A tryptophan on a loop of the target, a DUF3830 family protein from Jiangella, is the landmark of this binding site: all three complementarity-determining regions (CDRs) of the starting nanobody meet it.

Target sequence: MTQKRIRLESGGVAAEALLLEENAPKATAALWEMLAEPIERKLISAKWSGDVGVLHPGEGPLRDVAELENPVTSIYPGAVVMRPRGSEILIGYGVGEYRWAVGVDYTTRLAKIVTNRTEFLSVVARTADQGPSTITVGRV

Starting binder sequence: QLQLVESGGGLVQAGGSMRLSCAASGSLTGYLYGWHRQAPGKQRELVAAILDGLTRYDDSVKGRFTISRDNTKNTVYLQMNSLKVEDTAVYYCARFDSSSDPEPYWGQGTQVTVSS

Folding the sequences together gives this model.
């Protein structure tokens, strides 16, 4: 079984995340399709949900994934989670809990960071103090 | 393109009831919908929100207003009971896609006027 990885890069630091294809088959397949070419997005802090950074994938295949897969409310260090329809992707650099206007809610956990975790999460954490940065996401 | 069309507003006596409708041009699933209102000289404020089965209300309308949706009609409703003069406002339907950069899609608004 071949497991797909994505590359996350910000602030000159890169990490690989393993796609959880069996747990979130639709979300991971759509993300993989979107990443036929790398994407570059703003990375911001989502302090209302804890120690998490956020990017917005934008238009693309994720918009068709309305289903919640592999649902979690908690966001752990190195977890990569997504709102249905890819409206935002969140990366835990510490502990978080997804929160918005209706309170605590679920997200799809679709990936986990498996390389260079400490260094990369330190970069994501800087968004809380230093403001928005840039993140590049692609296929490995 | 997403379109949100509000209807159901009008004039109603204090103590009365009214139901607002927000017809969306696409599926409601996975999006947060809110009813907001703007009274003259005031900022637009959230009244009620629904995300699939989860709801939240502003304290000023709890027990009087109910937000709901019909996924087969792609329509979000606001049932307003025990209306008060201070509920007078333009009511807007909005769709929020994200918790972090909420740039909602707004409908055109529908006027609700509560007379004493």
């Amino acid at each position: 079984m071949t497991q797909k990885r994505i590359r996350l890069e910000s602030g000159g630091v890169a990490a690989e995340a393993l796609l959880l294809e069996e747990n979130a088959p639709k979300a991971t397949a759509a993300l993989w399709e979107m990443l036929a070419e790398p994407i570059e997005r703003k990375l911001i802090s989502a302090k209302w949900s804890g120690d998490v950074g956020v990017l917005h994938p934008g238009e693309g295949p994720l918009r068709d994934v309305a289903e919640l897969e592999n649902p979690v409310t908690s966001i752990y260090p190195g977890a990569v989670v997504m709102r249905p329809r890819g409206s935002e992707i969140l990366i835990g650099y510490g502990v978080g809990e997804y929160r918005w206007a209706v309170g605590v809610d679920y997200t799809t956990r679709l990936a986990k960071i498996v390389t260079n975790r400490t260094e990369f999460l330190s970069v994501v954490a800087r968004t809380a103090d230093q403001g928005p940065s840039t993140i590049t996401v692609g296929r490995v | 393109q997403l379109q949100l069309v509000e209807s159901g507003g009008g004039l109603v006596q204090a103590g009365g009831s009214m139901r607002l409708s927000c017809a969306a041009s696409g599926s409601l699933t996975g999006y947060l919908y809110g009813w907001h209102r703007q009274a003259p000289g005031k900022q637009r404020e959230l009244v009620a929100a629904i995300l699939d089965g989860l709801t939240r209300y502003d304290d000023s309308v709890k027990g009087r207003f109910t937000i709901s949706r019909d996924n087969t009609k792609n329509t979000v409703y606001l049932q307003m009971n025990s209306l008060k003069v201070e509920d007078t406002a333009v009511y807007y339907c909005a769709r929020f896609d994200s918790s972090s950069d909420p740039e909602p899609y707004w409908g055109q608004g529908t006027q609700v006027t509560v007379s004493s």

All structures and binding effects described here are computed, and none is measured. Numbering is sequential along each chain, without an antibody scheme. Each design is built on and compared with the template, the best binder so far, and its mutations are carried forward only where stated.

## Design 1: Y31L

The binder bearing Y31L is predicted to stick to the target far worse than the template. In CDR1, Tyr31 rests against target Arg85, whereas the leucine variant cannot be placed reliably. A flat aromatic ring plausibly suits the arginine better than a branched aliphatic group.

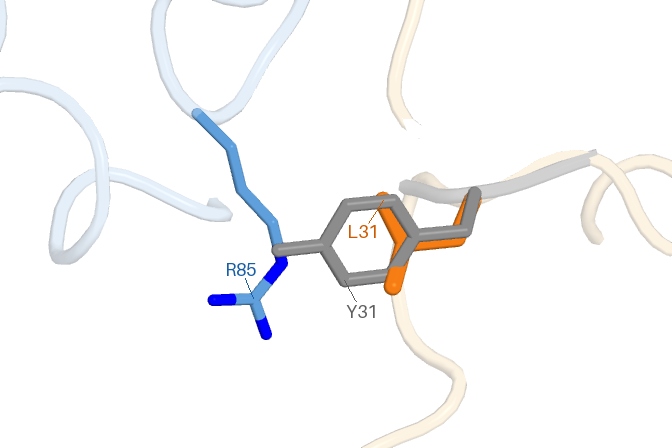
Y31L is overlaid on the template pose, with the old side chain gray, the new one orange and target Arg85 blue. Here and below, any dashes link polar atoms that lie close in one sampled model; the discussion ignores those that don't recur across predictions.

## Design 2: D97W and S100Y

D97W with S100Y seems to diminish predicted affinity. In the template's CDR3, the Asp97 backbone hydrogen-bonds to target Ser87, while Ser100 touches target Val54 and bonds to His56 and Glu88. The variant's pose is uncertain, but two large rings may crowd this polar patch.

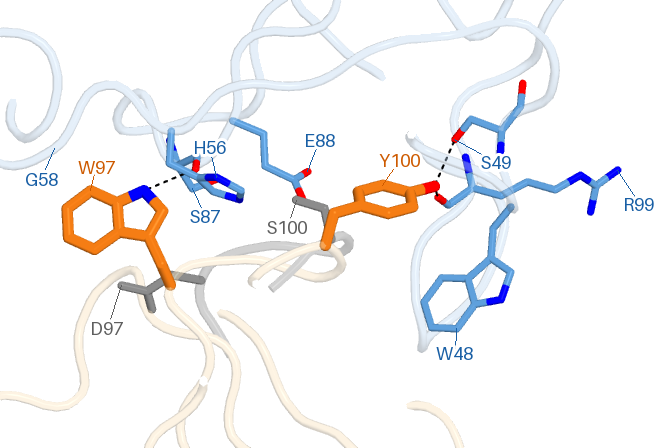
D97W and S100Y are shown with target Trp48, His56, Ser87 and Glu88.

## Design 3: S99K and S100I

For S99K with S100I, computed binding is much lower. Binder Ser99 hydrogen-bonds to target Trp48 and Glu88 and lies against Tyr98 and Trp100. No dependable pose emerges for the variant. Both serine hydroxyls give way to bulkier groups, and either change could be responsible.

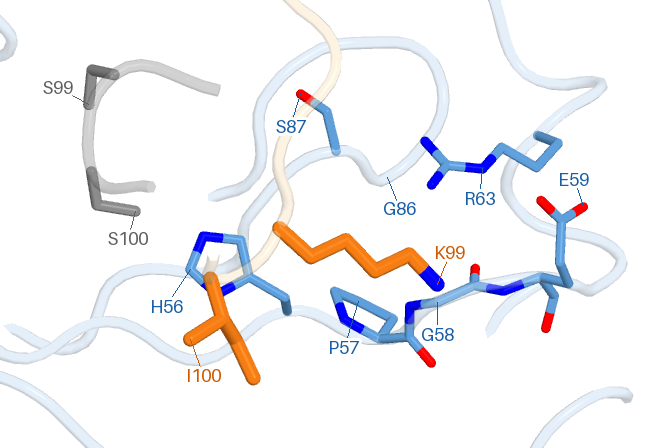
S99K and S100I are overlaid on the template pose near target His56, Glu59, Arg63 and Ser87.

## Design 4: L54R and R56A

The binder bearing L54R and R56A is expected to hold the target better and becomes the template. Both CDR2 positions touch target Val102 before and after, and Arg54 adds a hydrogen bond to the target's Val104 backbone. Binder Ser100 loses hydrogen bonds to target His56 and Glu88. Arginine can pack with its stem while bonding with its tip, which may explain the gain, although neither mutation is tested alone.

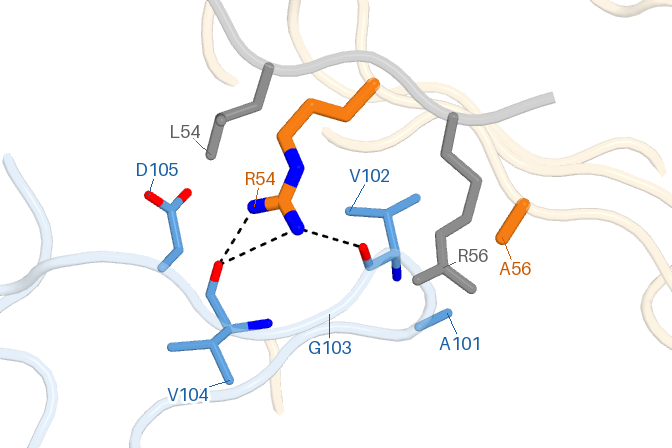
L54R and R56A are shown beside the target loop from Ala101 to Asp105.

## Design 5: S98G

S98G appears to enhance modelled affinity and is carried forward. In CDR3, Ser98 hydrogen-bonds to target His56 and Glu88, whereas glycine only grazes the surface. Its neighbours gain hydrogen bonds, however: Ser99 to target Tyr98 and the Arg99 backbone, and Ser100, through its own backbone, to target Glu88. Glycine's conformational freedom may let this loop settle more favorably.

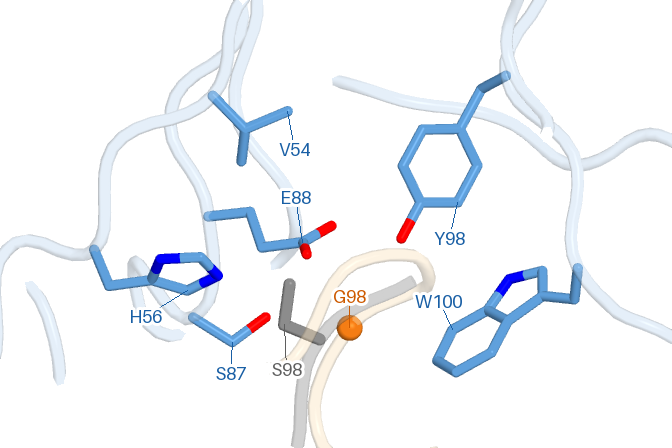
S98G is shown with target His56, Ser87, Glu88, Tyr98 and Trp100.

## Design 6: D101E

For D101E, predicted binding is much lower. The backbone of CDR3 Asp101 bonds to target Glu88, while the longer glutamate lies against target Ile44 instead. Despite some new contacts elsewhere, binder Ser99 loses its recently gained bonds and Arg54 leaves target Val102. Since charge is unchanged, altered seating of this template's loop is a likely cause.

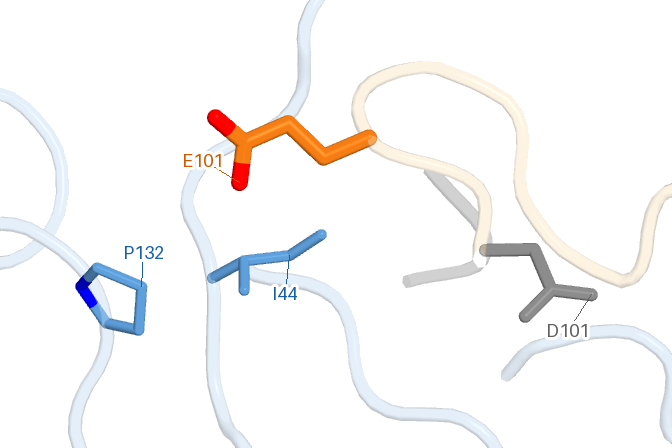
D101E is shown near target Ile44 and Pro132, with the template overlaid on the new pose.

## Design 7: G98L and S100W

With G98L and S100W, the binder is predicted to adhere far worse than the template. Binder Gly98 makes little contact, but Ser100 sits against target Val54 and bonds to the Lys47 backbone, His56 and Glu88. The variant has no trustworthy pose. Tryptophan may be too large for the serine's niche, though its effect is not separated from leucine's.

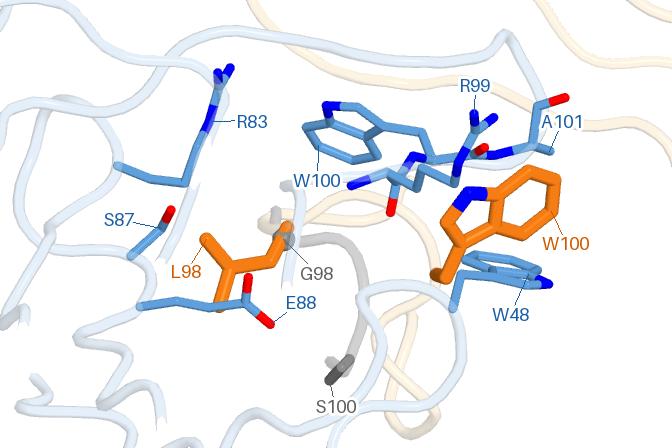
G98L and S100W are overlaid on the template pose among target Trp48, Arg83, Glu88 and Trp100.

## Design 8: S99P and S100N

S99P with S100N seems to raise computed affinity, and both enter the template. Binder Pro99 gives up serine's hydrogen bonds and nestles against target Trp48, Glu88, Tyr98, Arg99 and Trp100. Binder Asn100 keeps its predecessor's contacts, adding packing against target Ala46 and Glu88 and a side-chain bond to Glu88.

Elsewhere, binder Asp97 trades its backbone bond to target Ser87 for salt bridges with Arg63 and Arg83, and the binder's Gly30 backbone bonds to that same Arg83. Proline's rigid ring probably suits the aromatic cluster, and asparagine's amide the adjoining polar groups, but the credit belongs to the pair.

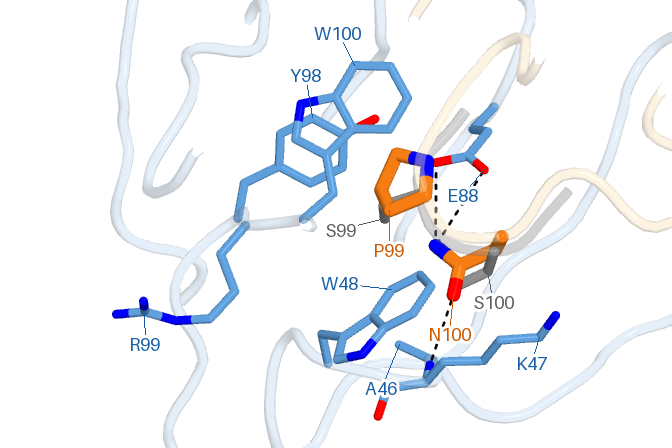
S99P and S100N are shown with target Ala46, Lys47, Trp48, Glu88, Tyr98 and Trp100.

## Design 9: L32F and R54G

For L32F with R54G, modelled binding falls sharply. In CDR1, Leu32 touches target Trp100 and Val102, whereas phenylalanine keeps only Trp100. Binder Arg54 engages target Val102 and Val104 and, in this template, forms a salt bridge with Asp105; glycine makes no lasting contact. The binder shifts on the target, consistent with the loss of an anchor.

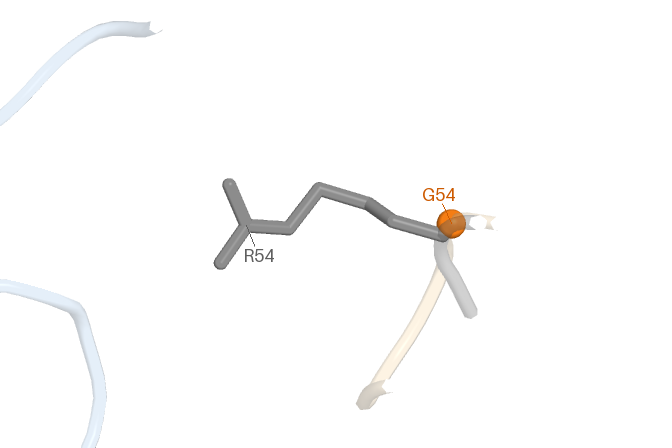
R54G is shown with the template overlaid on the new pose and no target residue near enough to draw.

## Design 10: A49M and N100T

The binder bearing A49M and N100T is expected to stick far worse than the template. CDR2 position 49 only brushes target Ala101 and Val102 with either side chain. Binder Thr100 still bonds to target His56 and Glu88, but lacks asparagine's bond to the Lys47 backbone and its packing against Glu88. Binder Asp101 also loses its bond to target Glu88. These losses suggest a poorer fit for threonine, without excluding a cost from methionine.

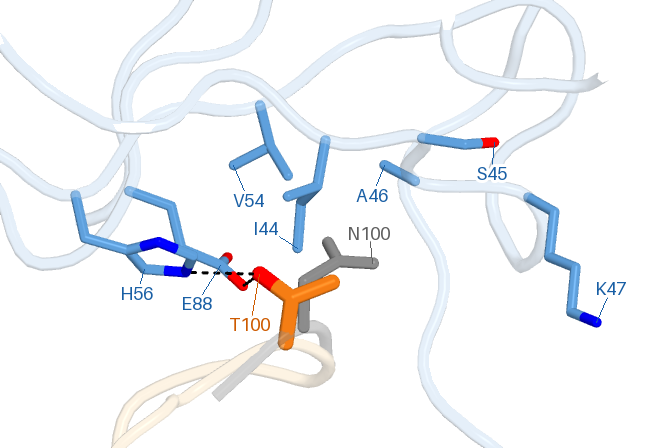
N100T is shown with target Ala46, Lys47, Val54, His56 and Glu88.

## Design 11: G30N and N100S

G30N with N100S seems to diminish predicted affinity greatly. In CDR1, Asn30 keeps the backbone bond to target Arg83 and adds contacts with Pro84 and Arg85. Binder Ser100 retains the bond to target Lys47 but loses Ala46, His56 and the side-chain bond to Glu88. The salt bridge from binder Asp97 to target Arg83 also disappears, so losses in CDR3 may outweigh the additions.

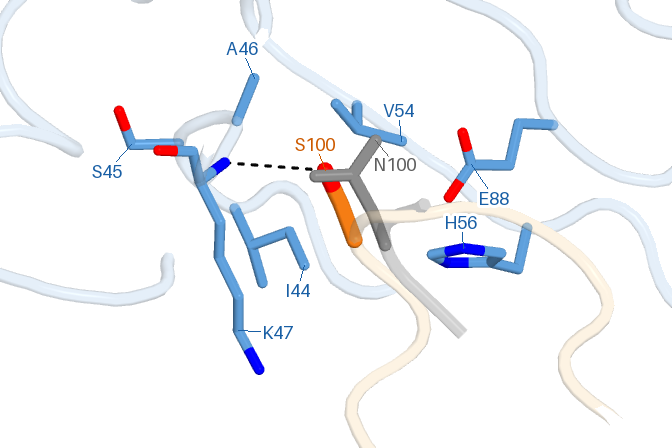
N100S is shown among target Ala46, Lys47, Val54, His56 and Glu88.

## Design 12: G98L and D101E

For G98L with D101E, computed binding is about steady, and the template stands. Binder Leu98 lies against target Ser87 and Glu88, which glycine hardly engages, while Glu101 loses aspartate's backbone bond to target Glu88. New packing by binder Leu32 and Phe96 around target Trp48 may offset the loss of both salt bridges from binder Asp97. Each mutation appeared earlier in a much poorer design, which suggests that context matters.

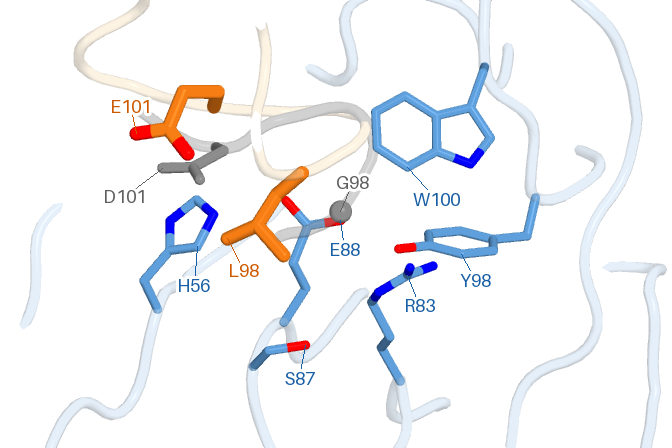
G98L and D101E are shown with target His56, Arg83, Ser87 and Glu88.

## Design 13: L32F and P99I

With L32F and P99I, the binder is predicted to hold the target far worse than the template does. Binder Phe32 again misses target Val102. Binder Ile99 keeps the aromatic contacts and makes a backbone bond to target Glu88, but lacks proline's packing against Glu88 and Arg99. CDR2 also loses contacts with target Val102 and Val104. Either extra bulk at position 32 or a less rigid CDR3 could be at fault.

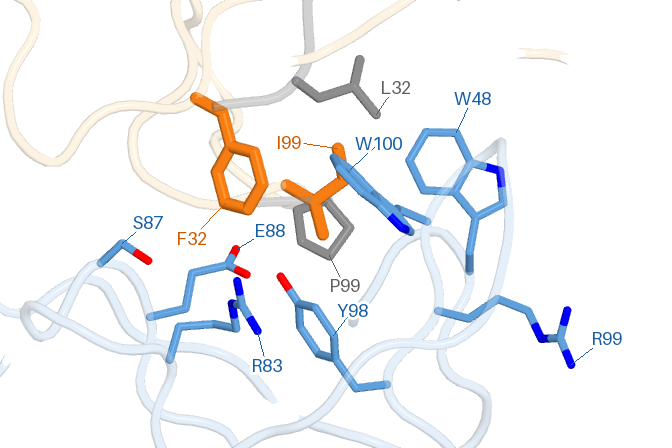
L32F and P99I are shown with target Trp48, Glu88, Tyr98, Arg99 and Trp100.

## Design 14: G30N and R54Q

G30N with R54Q appears to reduce modelled affinity. Binder Asn30 again reaches target Pro84 and Arg85. Binder Gln54 contacts target Trp100 and Val102 but lacks arginine's links to Val104 and Asp105, and binder Leu32, Leu51 and Ala56 all leave Val102. A neutral, shorter side chain may secure this target loop less well, although G30N could contribute.

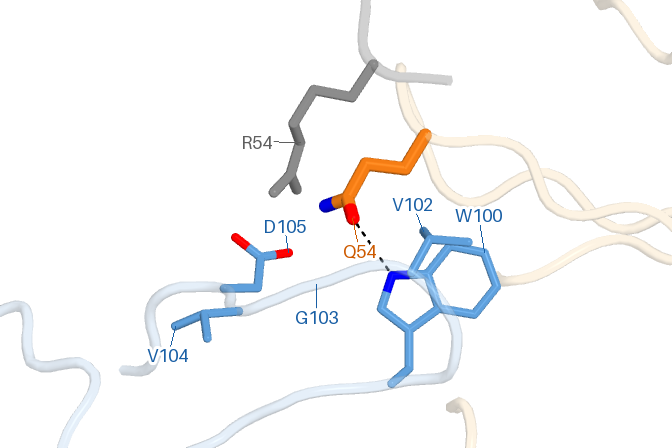
R54Q is shown with target Trp100, Val102, Val104 and Asp105.

## Design 15: A49W

For A49W, predicted binding is much lower. Binder Ala49 scarcely meets the target, whereas tryptophan presses against target Trp48 and Trp100. Binder Leu32 and Leu51 lose target Val102, and binder Arg95 approaches the like-charged target Arg63. The large ring seems to gain its contacts by displacing better ones.

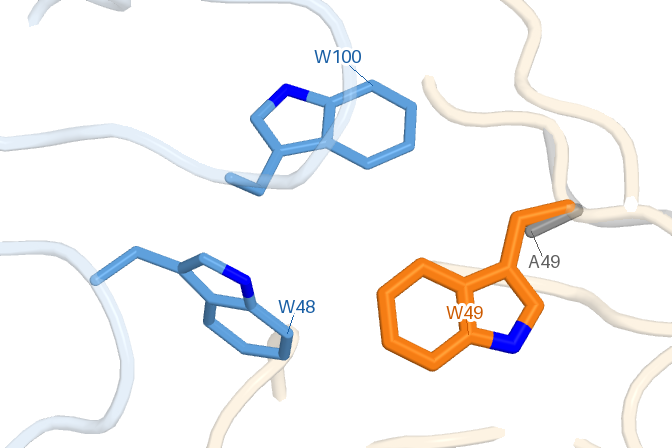
A49W is shown with target Trp48 and Trp100, with the template overlaid on the new pose.

## Design 16: T55K

The binder bearing T55K is expected to stick about as well as the template, which is retained. Threonine and lysine at this CDR2 position both merely skim target Val102, so the side chain probably contributes little.

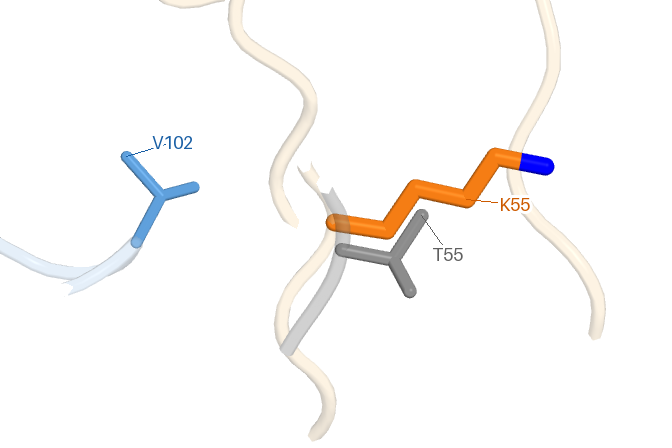
T55K is shown beside target Val102.

## Design 17: G30D and D101S

G30D with D101S seems to diminish computed affinity. Binder Asp30 keeps the backbone bond to target Arg83 and adds a salt bridge with Arg85, while binder Ser101 preserves the backbone bond to target Glu88. Binder Asp97, however, loses its bridge to target Arg83 and now bonds to Ser87 through its backbone instead. The new charge pair apparently fails to compensate.

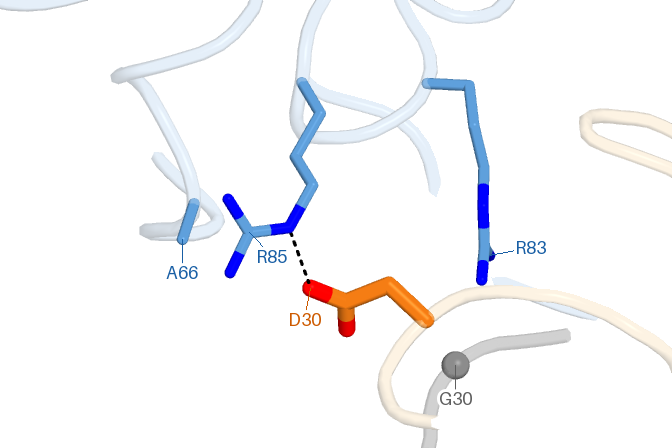
G30D is shown with target Ala66, Arg83 and Arg85.

## Final design and site preferences

The best design overall is design 8, which carries L54R, R56A, S98G, S99P and S100N and is predicted to bind far better than the starting nanobody.

Final binder sequence: QLQLVESGGGLVQAGGSMRLSCAASGSLTGYLYGWHRQAPGKQRELVAAILDGRTAYDDSVKGRFTISRDNTKNTVYLQMNSLKVEDTAVYYCARFDGPNDPEPYWGQGTQVTVSS

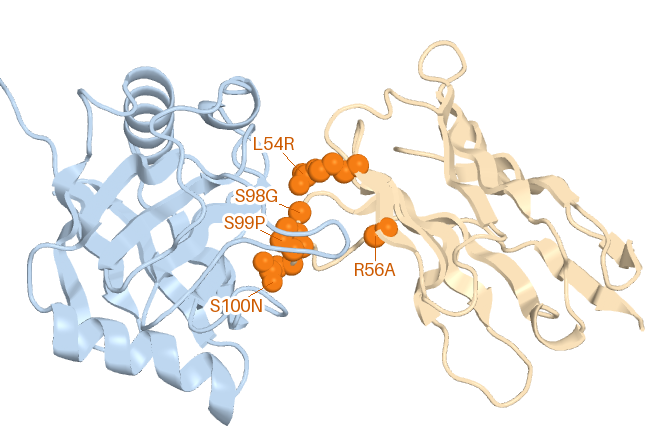
The final complex is shown with the target pale blue, the binder pale orange and the side chains that differ from the start as orange spheres.

The predictions favor a compact CDR3, with glycine at 98, proline at 99 against target Trp48, Tyr98 and Trp100, and asparagine at 100 bonding to target Lys47, His56 and Glu88. Aspartates flank these residues, with 97 pairing with target Arg63 and Arg83 and 101 offering its backbone to target Glu88. Around target Trp100 and Val102, the favored binder has leucines at 32 and 51, alanine at 56, and an arginine at 54 that reaches target Val104 and Asp105. Tyrosine is preferred to leucine at binder position 31, while 55 tolerates lysine.

The predictions disfavor designs with bulky residues at 49, phenylalanine at 32, aromatic or beta-branched residues at 100, or glycine or glutamine at 54, although most of this evidence comes from paired mutations. Added contacts bring no predicted gain here when they loosen the hold on target Val102 or disturb the polar network of CDR3.